# Substitutions in an antibody Fv against AF_2093

A lysine on a helix, flanked by glutamates, marks this site on AF_2093, an uncharacterized protein from Archaeoglobus fulgidus. The site also takes in aromatic side chains and a strand leading into a loop.

Target: MDVEIVEELSKMLAGRKAVTEEEIRRKAIRCALKIMGARLVGIDAELIEDVTCSLIDCPITLKSLHFSEKVKIGDVLFYHPHVIKPEKEDFEQAYFEYKQSKKFLDAFDIMREVTDRFFEGYEAEGRYMRKYTKDGRNYYAFFSTIDDTFEDVDIHLRMVDEVDGDYVVIVPTENELNPFLKFFKQYSEDAKRAGLKIWVVNPDEKTIDPFIGYPKDFRLLKGFKN

Starting Fv: VH: EVQLVESGGGLVKPGGSLRLSCAASGFTFRYYWMSWVRQAPGKGLEWVGRIKTKEDGGTTDYAAPVKGRFTISRDDSKNTLYLQMNSLKTEDTAVYYCTRSYDFSKGWPLSYWGQGTLVTVSS VL: DIVMTQSPDSLAVSLGERATINCKSSQSVLYSDDEHNYLAWYQQKPGQPPKLLMEEASELPKGVPDRFSGSGSGAEFTLTISSLQAEDVAIYYCQQYYSTYTFGGGTKVEIK

Predicted complex (target, then binder):
Amino acid sequence: MDVEIVEELSKMLAGRKAVTEEEIRRKAIRCALKIMGARLVGIDAELIEDVTCSLIDCPITLKSLHFSEKVKIGDVLFYHPHVIKPEKEDFEQAYFEYKQSKKFLDAFDIMREVTDRFFEGYEAEGRYMRKYTKDGRNYYAFFSTIDDTFEDVDIHLRMVDEVDGDYVVIVPTENELNPFLKFFKQYSEDAKRAGLKIWVVNPDEKTIDPFIGYPKDFRLLKGFKN
Amino acid sequence: EVQLVESGGGLVKPGGSLRLSCAASGFTFRYYWMSWVRQAPGKGLEWVGRIKTKEDGGTTDYAAPVKGRFTISRDDSKNTLYLQMNSLKTEDTAVYYCTRSYDFSKGWPLSYWGQGTLVTVSS
Amino acid sequence: DIVMTQSPDSLAVSLGERATINCKSSQSVLYSDDEHNYLAWYQQKPGQPPKLLMEEASELPKGVPDRFSGSGSGAEFTLTISSLQAEDVAIYYCQQYYSTYTFGGGTKVEIK
Repeated sequence: MDVEIVEELSKMLAGRKAVTEEEIRRKAIRCALKIMGARLVGIDAELIEDVTCSLIDCPITLKSLHFSEKVKIGDVLFYHPHVIKPEKEDFEQAYFEYKQSKKFLDAFDIMREVTDRFFEGYEAEGRYMRKYTKDGRNYYAFFSTIDDTFEDVDIHLRMVDEVDGDYVVIVPTENELNPFLKFFKQYSEDAKRAGLKIWVVNPDEKTIDPFIGYPKDFRLLKGFKN
Repeated sequence: EVQLVESGGGLVKPGGSLRLSCAASGFTFRYYWMSWVRQAPGKGLEWVGRIKTKEDGGTTDYAAPVKGRFTISRDDSKNTLYLQMNSLKTEDTAVYYCTRSYDFSKGWPLSYWGQGTLVTVSS
Repeated sequence: DIVMTQSPDSLAVSLGERATINCKSSQSVLYSDDEHNYLAWYQQKPGQPPKLLMEEASELPKGVPDRFSGSGSGAEFTLTISSLQAEDVAIYYCQQYYSTYTFGGGTKVEIK
């Protein structure tokens, strides 16, 4: 049942001559959100592994890209299609995506830990889309980056209406403020009007802060002071 | 197409200062490390220093002869690389090239070079 | 600091003949994890900036004639021009990019 996600991911990666497993995994999570929405909570951990594997090892559809060849440059392992020799610029593009992907993946467990602590006392379910439930109230947390959230804003706006509860995107800090300022300038009014929340985790300090939107329950506001 | 255009070269007395600029176009400047390489008249190539992207910490490294006297900076909003040269010596006389660089945890070859700007340090 | 040493300093070769340039590094530029040699060659014609001629010791970028070839590994490298052409008159530099950048002293190649 992962065929739609694999095909969507293959479209997202179309024309690419070099990628990393980290980029594939990051983008698989985004494609899974697009196709499955809130259903991602129930099956997301194994689903992402299977989708990632299908592009590298065993394609599950004829429309799937297959990055079967390996090349290591420095400490980074790249994958490329059979009989295609990537150019210098293809590796540069793949490395730019790798750095963003690695930052997200390295920060992911800490972001989840911090978010779990923020929702202390809630029942938690799911991995990349994590559902927090208490007293009939649901919060759906999706873990991403601010740059990916900018690219996917229409999907996140749809998710606000799709979930039974509140929807929040959790992103890590960046070395520069520019990506956050870009999002704020272009989409802050649309996000506020729709009720889209975006909160920022500092993985080093293990803090969480609102960028856009606050929880409706004022008792949760105390969690931001950590 | 990638273009790198240096400017600000000229004649300066020993002990003086000069600031070089490199205007970049045809690529996303903020994604790349940038380097300066110089060549004294009739001599070989000498790497001067580099600056990382802000994403990679924004730090600089310098060759020993210029450490403490030269400062590399960048303005990503203007797609411009700078080299501030202080306490200039006659041995700093060279054509200064702006190059696009990058490291994949190790180095990366220097594929794109400007045409260079001449700095002459003479009394 | 990785010191790069080229020989000879200059070389005169008849048109159509083979030119050979040597480069030694003071320490290995082979990275064991990826098995690549972090060595480049540059060609510089009079009045022009350097041009990347060879990367990873032996890989030719697009547009570089196949009469250029590179060999060697670790700390000793060779650039070969199999049949010298008039447009190959230039100064050739080796460069390590294993740890920062350092260049060899250059080899001037001339006709005759």

Every structure and binding outcome here is computed, and none is measured. Numbering is sequential along each chain. Binder residues are marked heavy or light, and all others belong to the target. Each step modifies the template, the best design so far.

## Step 1: light D34Y

Light Asp34, in CDR-L1, rests against Lys72 and Ile73 and hydrogen-bonds to the Gly74 backbone. Introduced into the binder, D34Y severely compromises predicted affinity. No reliable pose emerges; the ring may be too bulky for this spot. The template stays.

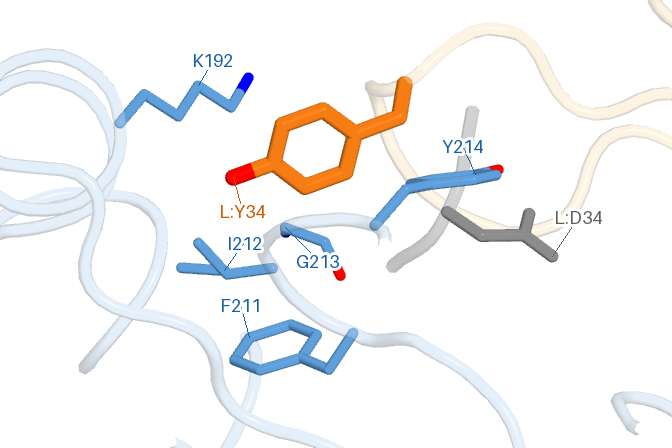
Light D34Y (old side chain gray, new orange, target blue), with the old binder overlaid on the new pose near Lys192, Phe211 and Tyr214. Only one of the repeated predictions is pictured each time, with dashes for its possible hydrogen bonds; the text follows the consensus of the predictions, so the two can differ.

## Step 2: light P61E

Light Pro61, in CDR-L2, makes no lasting target contact. The P61E change helps predicted binding slightly. The glutamate forms a salt bridge with Lys88, the likely source of the gain, and joins the template.

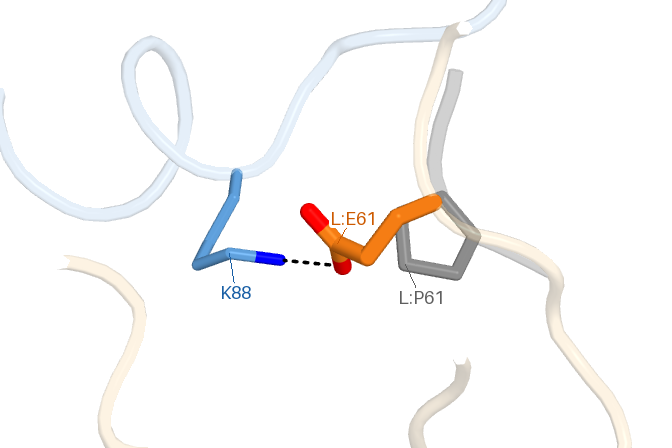
Light P61E with target Lys88.

## Step 3: light D33F and H36V

In CDR-L1, light Asp33 sits near the similarly charged Asp75, and light His36 grazes Lys72 and Ile73. Taken together, D33F and H36V appear to strongly disfavor modelled binding. Without a dependable pose, contacts cannot explain the loss. Neither substitution is kept.

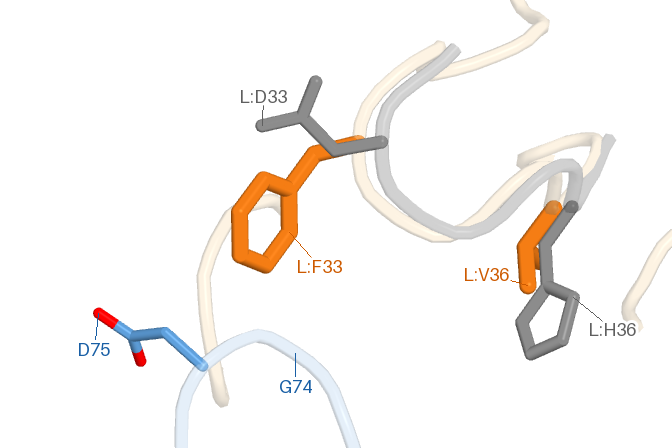
Light D33F and H36V near Gly74 and Asp75, with the old binder overlaid on the new pose.

## Step 4: heavy P109E

Heavy Pro109, in CDR-H3, brushes Lys88. The P109E variant is predicted to bind less strongly than the template. It gains a salt bridge to Lys88, but CDR-L1 loses packing against Lys72 and Asp75. Proline may hold a useful loop shape, and it stays.

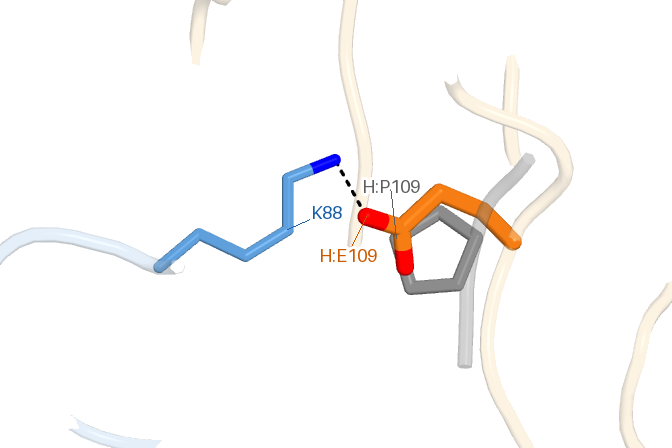
Heavy P109E with target Lys88.

## Step 5: light D33S and E56W

Light Asp33 still faces Asp75, while light Glu56, in CDR-L2, has no consistent partner. With D33S and E56W, the complex is expected to form more readily. The serine hydrogen-bonds to Lys72 and Asp75, and the tryptophan lies against Ile73. Relieved repulsion, added hydrophobic contact or both could account for the gain. Both substitutions carry forward.

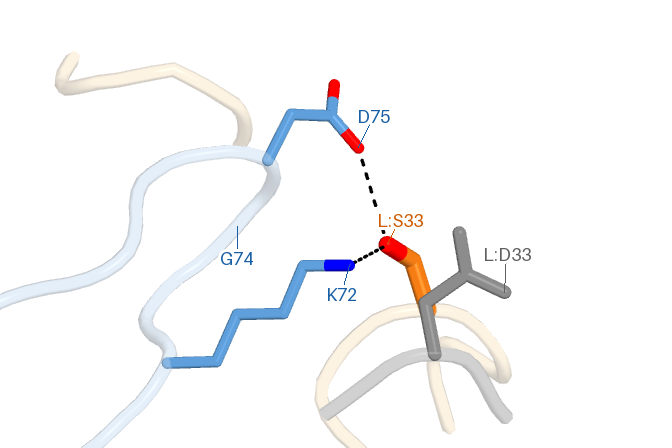
Light D33S with Lys72, Gly74 and Asp75.

## Step 6: light H36W

Light His36 now hydrogen-bonds to the Lys72 backbone. Introducing H36W leaves predicted affinity roughly conserved. Tryptophan keeps that bond and adds packing against Val71 and Ile73, while heavy-chain contacts rearrange, perhaps offsetting any benefit. The template retains histidine.

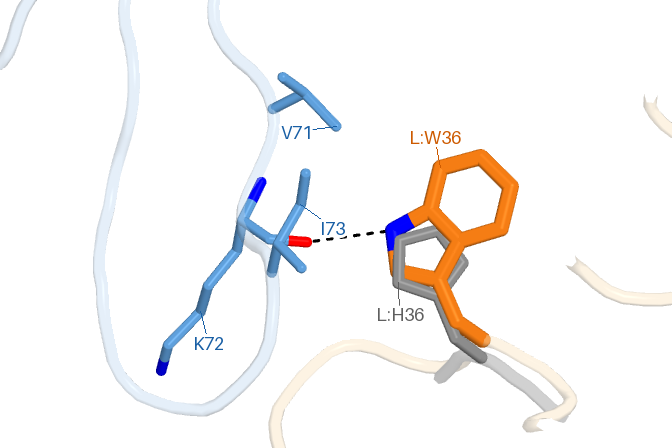
Light H36W with Val71, Lys72 and Ile73.

## Step 7: light D34S and W56E

Light Asp34 lies along Lys72 to Gly74, bonding to the glycine backbone, and light Trp56 covers Ile73. The D34S and W56E changes hurt predicted binding badly, leaving no trustworthy pose. Earlier templates tolerate light Glu56, which casts suspicion on losing the aspartate, though this step cannot separate the two. Both are dropped.

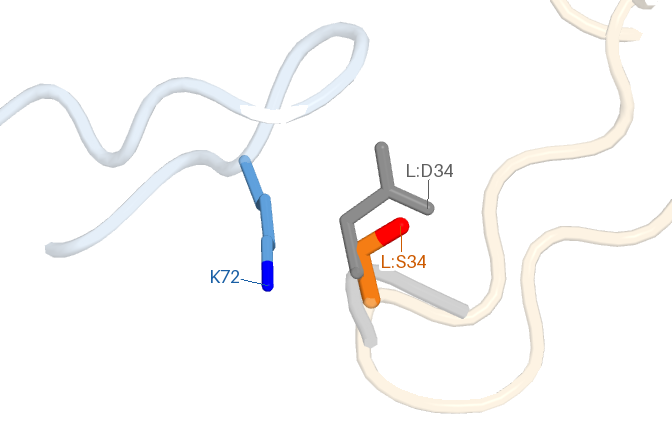
Light D34S near Lys72, with the old binder overlaid on the new pose.

## Step 8: heavy Y102W

Heavy Tyr102, in CDR-H3, leans on Tyr95. Taken on its own, Y102W appears about neutral for modelled binding. The larger ring also reaches Phe91 and Glu92, but heavy Phe104 loses Phe91 and heavy Trp108 loses its bond to Glu92, suggesting an even trade. Tyrosine stays.

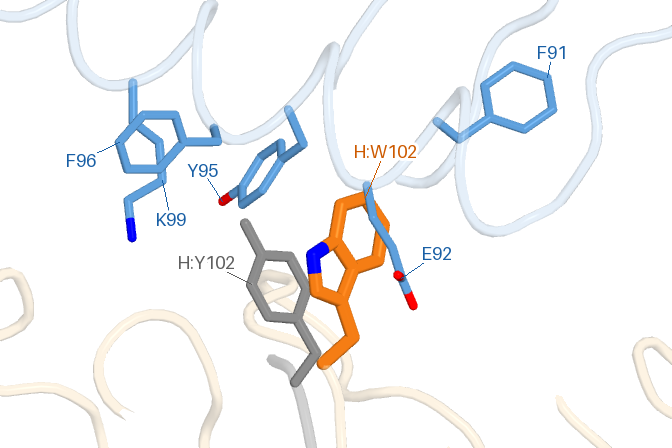
Heavy Y102W with Phe91, Glu92 and Tyr95.

## Step 9: heavy S111D and light H36R

Heavy Ser111, in CDR-H3, only skims Lys88, and light His36 bonds to the Lys72 backbone. The double variant is predicted to bind more strongly than the template, and replaces it. The aspartate forms a salt bridge with Lys88, despite lying near Glu92, which loses two heavy-chain bonds. The arginine keeps the backbone bond and adds packing against Ile73. Either substitution could supply the gain.

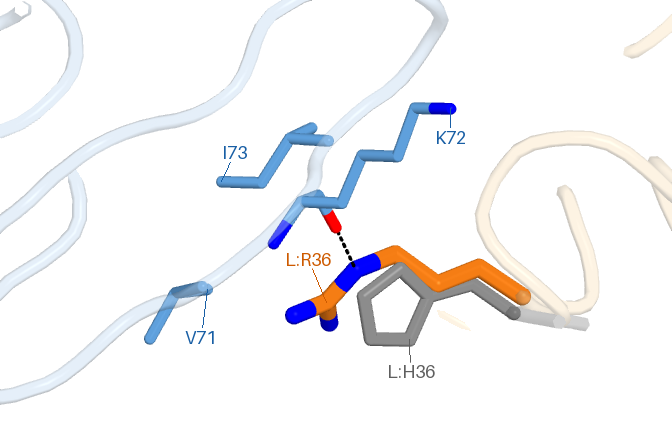
Light H36R with Val71, Lys72 and Ile73.

## Step 10: heavy D111S and light R36D

Heavy Asp111 pairs with Lys88, and light Arg36 contacts Lys72 and Ile73. If the binder undergoes D111S and R36D, the complex is expected to form far less readily. No credible pose results. Earlier templates carry heavy Ser111, so light Asp36 is the likelier cause: its side chain cannot donate a hydrogen bond as histidine, tryptophan and arginine can. The template is unchanged.

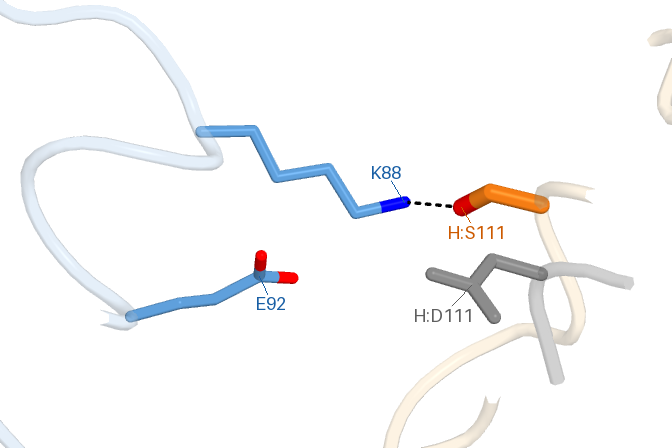
Heavy D111S with Lys88 and Glu92.

## Step 11: light E55F

Light Glu55, a framework residue, touches Lys88 without forming a salt bridge. Introduced into the binder, E55F gives improved predicted affinity. Phenylalanine touches the same lysine, so contacts alone do not explain the gain. The ring may suit the lysine's hydrocarbon stem and cost less to bury than a carboxylate. It enters the template.

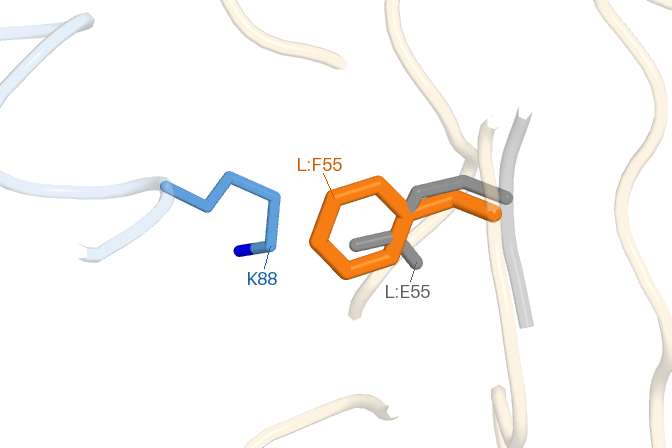
Light E55F with target Lys88.

## Step 12: heavy W108M and light F55Y

Heavy Trp108, in CDR-H3, spans Ile73, Lys88, Phe91 and Glu92, hydrogen-bonding to the last; light Phe55 meets Lys88. The W108M and F55Y changes hurt predicted binding. Both new side chains touch only Lys88. Losing the indole's broad reach is the plausible cause, although the added hydroxyl may contribute. Neither is retained.

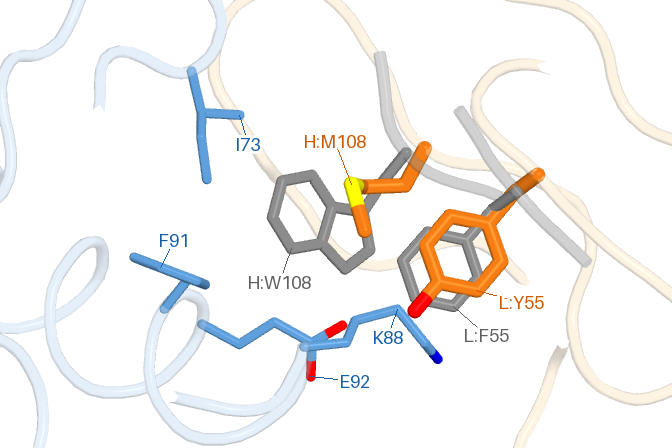
Heavy W108M and light F55Y with Ile73, Lys88, Phe91 and Glu92.

## Step 13: heavy F104M and light F55D

Heavy Phe104, in CDR-H3, nestles among Ile73, Phe78 and Tyr95, while light Phe55 rests on Lys88. Together, F104M and F55D appear to disfavor modelled binding. Methionine touches Glu92 and Tyr95 but gives up Ile73 and Phe78. The new aspartate pairs with Lys88 as heavy Asp111 loses that bridge, so packing seems to be lost with no net gain at the lysine. Both phenylalanines stay.

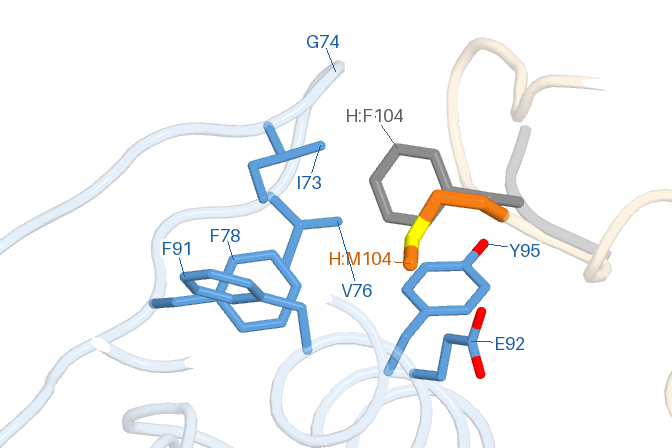
Heavy F104M with Ile73, Phe78, Glu92 and Tyr95.

## Step 14: light Y31Q

Light Tyr31, in CDR-L1, covers Gly74 and Asp75 and hydrogen-bonds to the latter. The Y31Q variant is predicted to bind far less strongly than the template. Glutamine finds no stable contact and the pose shifts, suggesting that the tyrosine helps position the Fv. The template stands.

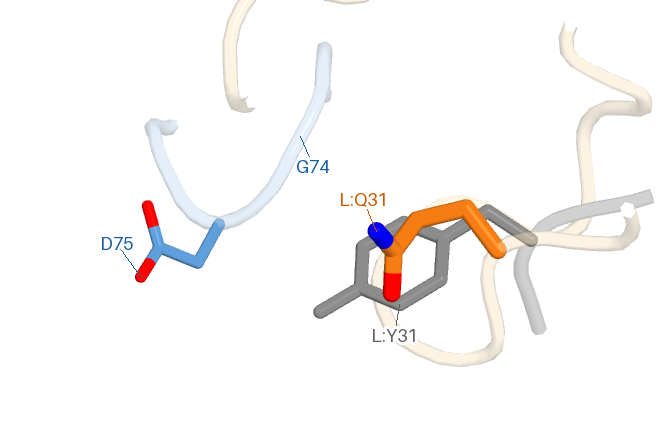
Light Y31Q with Gly74 and Asp75.

## The resulting design

The best design carries heavy S111D and light D33S, H36R, E55F, E56W and P61E. Its predicted binding is far better than that of the start, and its interface is modelled with confidence.

Final Fv: VH: EVQLVESGGGLVKPGGSLRLSCAASGFTFRYYWMSWVRQAPGKGLEWVGRIKTKEDGGTTDYAAPVKGRFTISRDDSKNTLYLQMNSLKTEDTAVYYCTRSYDFSKGWPLDYWGQGTLVTVSS VL: DIVMTQSPDSLAVSLGERATINCKSSQSVLYSSDERNYLAWYQQKPGQPPKLLMFWASELEKGVPDRFSGSGSGAEFTLTISSLQAEDVAIYYCQQYYSTYTFGGGTKVEIK

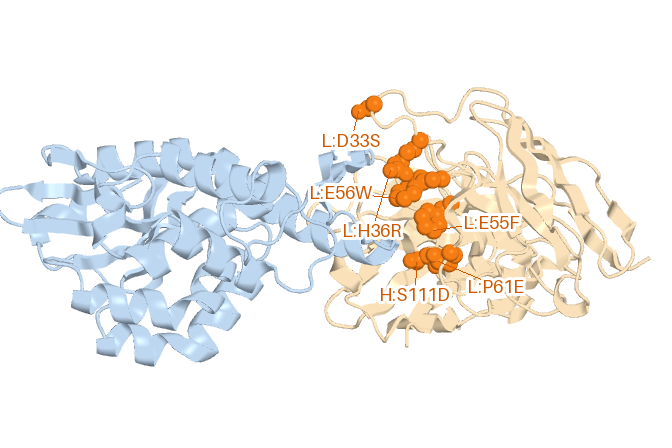
The final complex, with the target pale blue, the binder pale orange and side chains differing from the start as orange spheres.

## What this target wants

Along Lys72 to Asp75, the predictions favor hydrogen bonds from CDR-L1: tyrosine at light 31, aspartate at light 34 and a donor such as arginine at light 36. A small polar serine at light 33 is favored jointly with tryptophan at light 56, which covers Ile73.

Across Ile73, Phe78, Phe91 and Tyr95, they favor aromatic rings at heavy 104 and 108 over methionine, though that evidence comes from paired substitutions. Around Lys88, they favor phenylalanine at light 55 and proline at heavy 109, with acids at light 61 (a slight gain) and heavy 111 (never tested alone).

The predictions argue against replacing light Tyr31 or Asp34, and probably against valine or aspartate at light 36. Enlarging light 36 or heavy 102 to tryptophan brings no clear benefit, and a salt bridge to Lys88 does not appear worth giving up existing packing.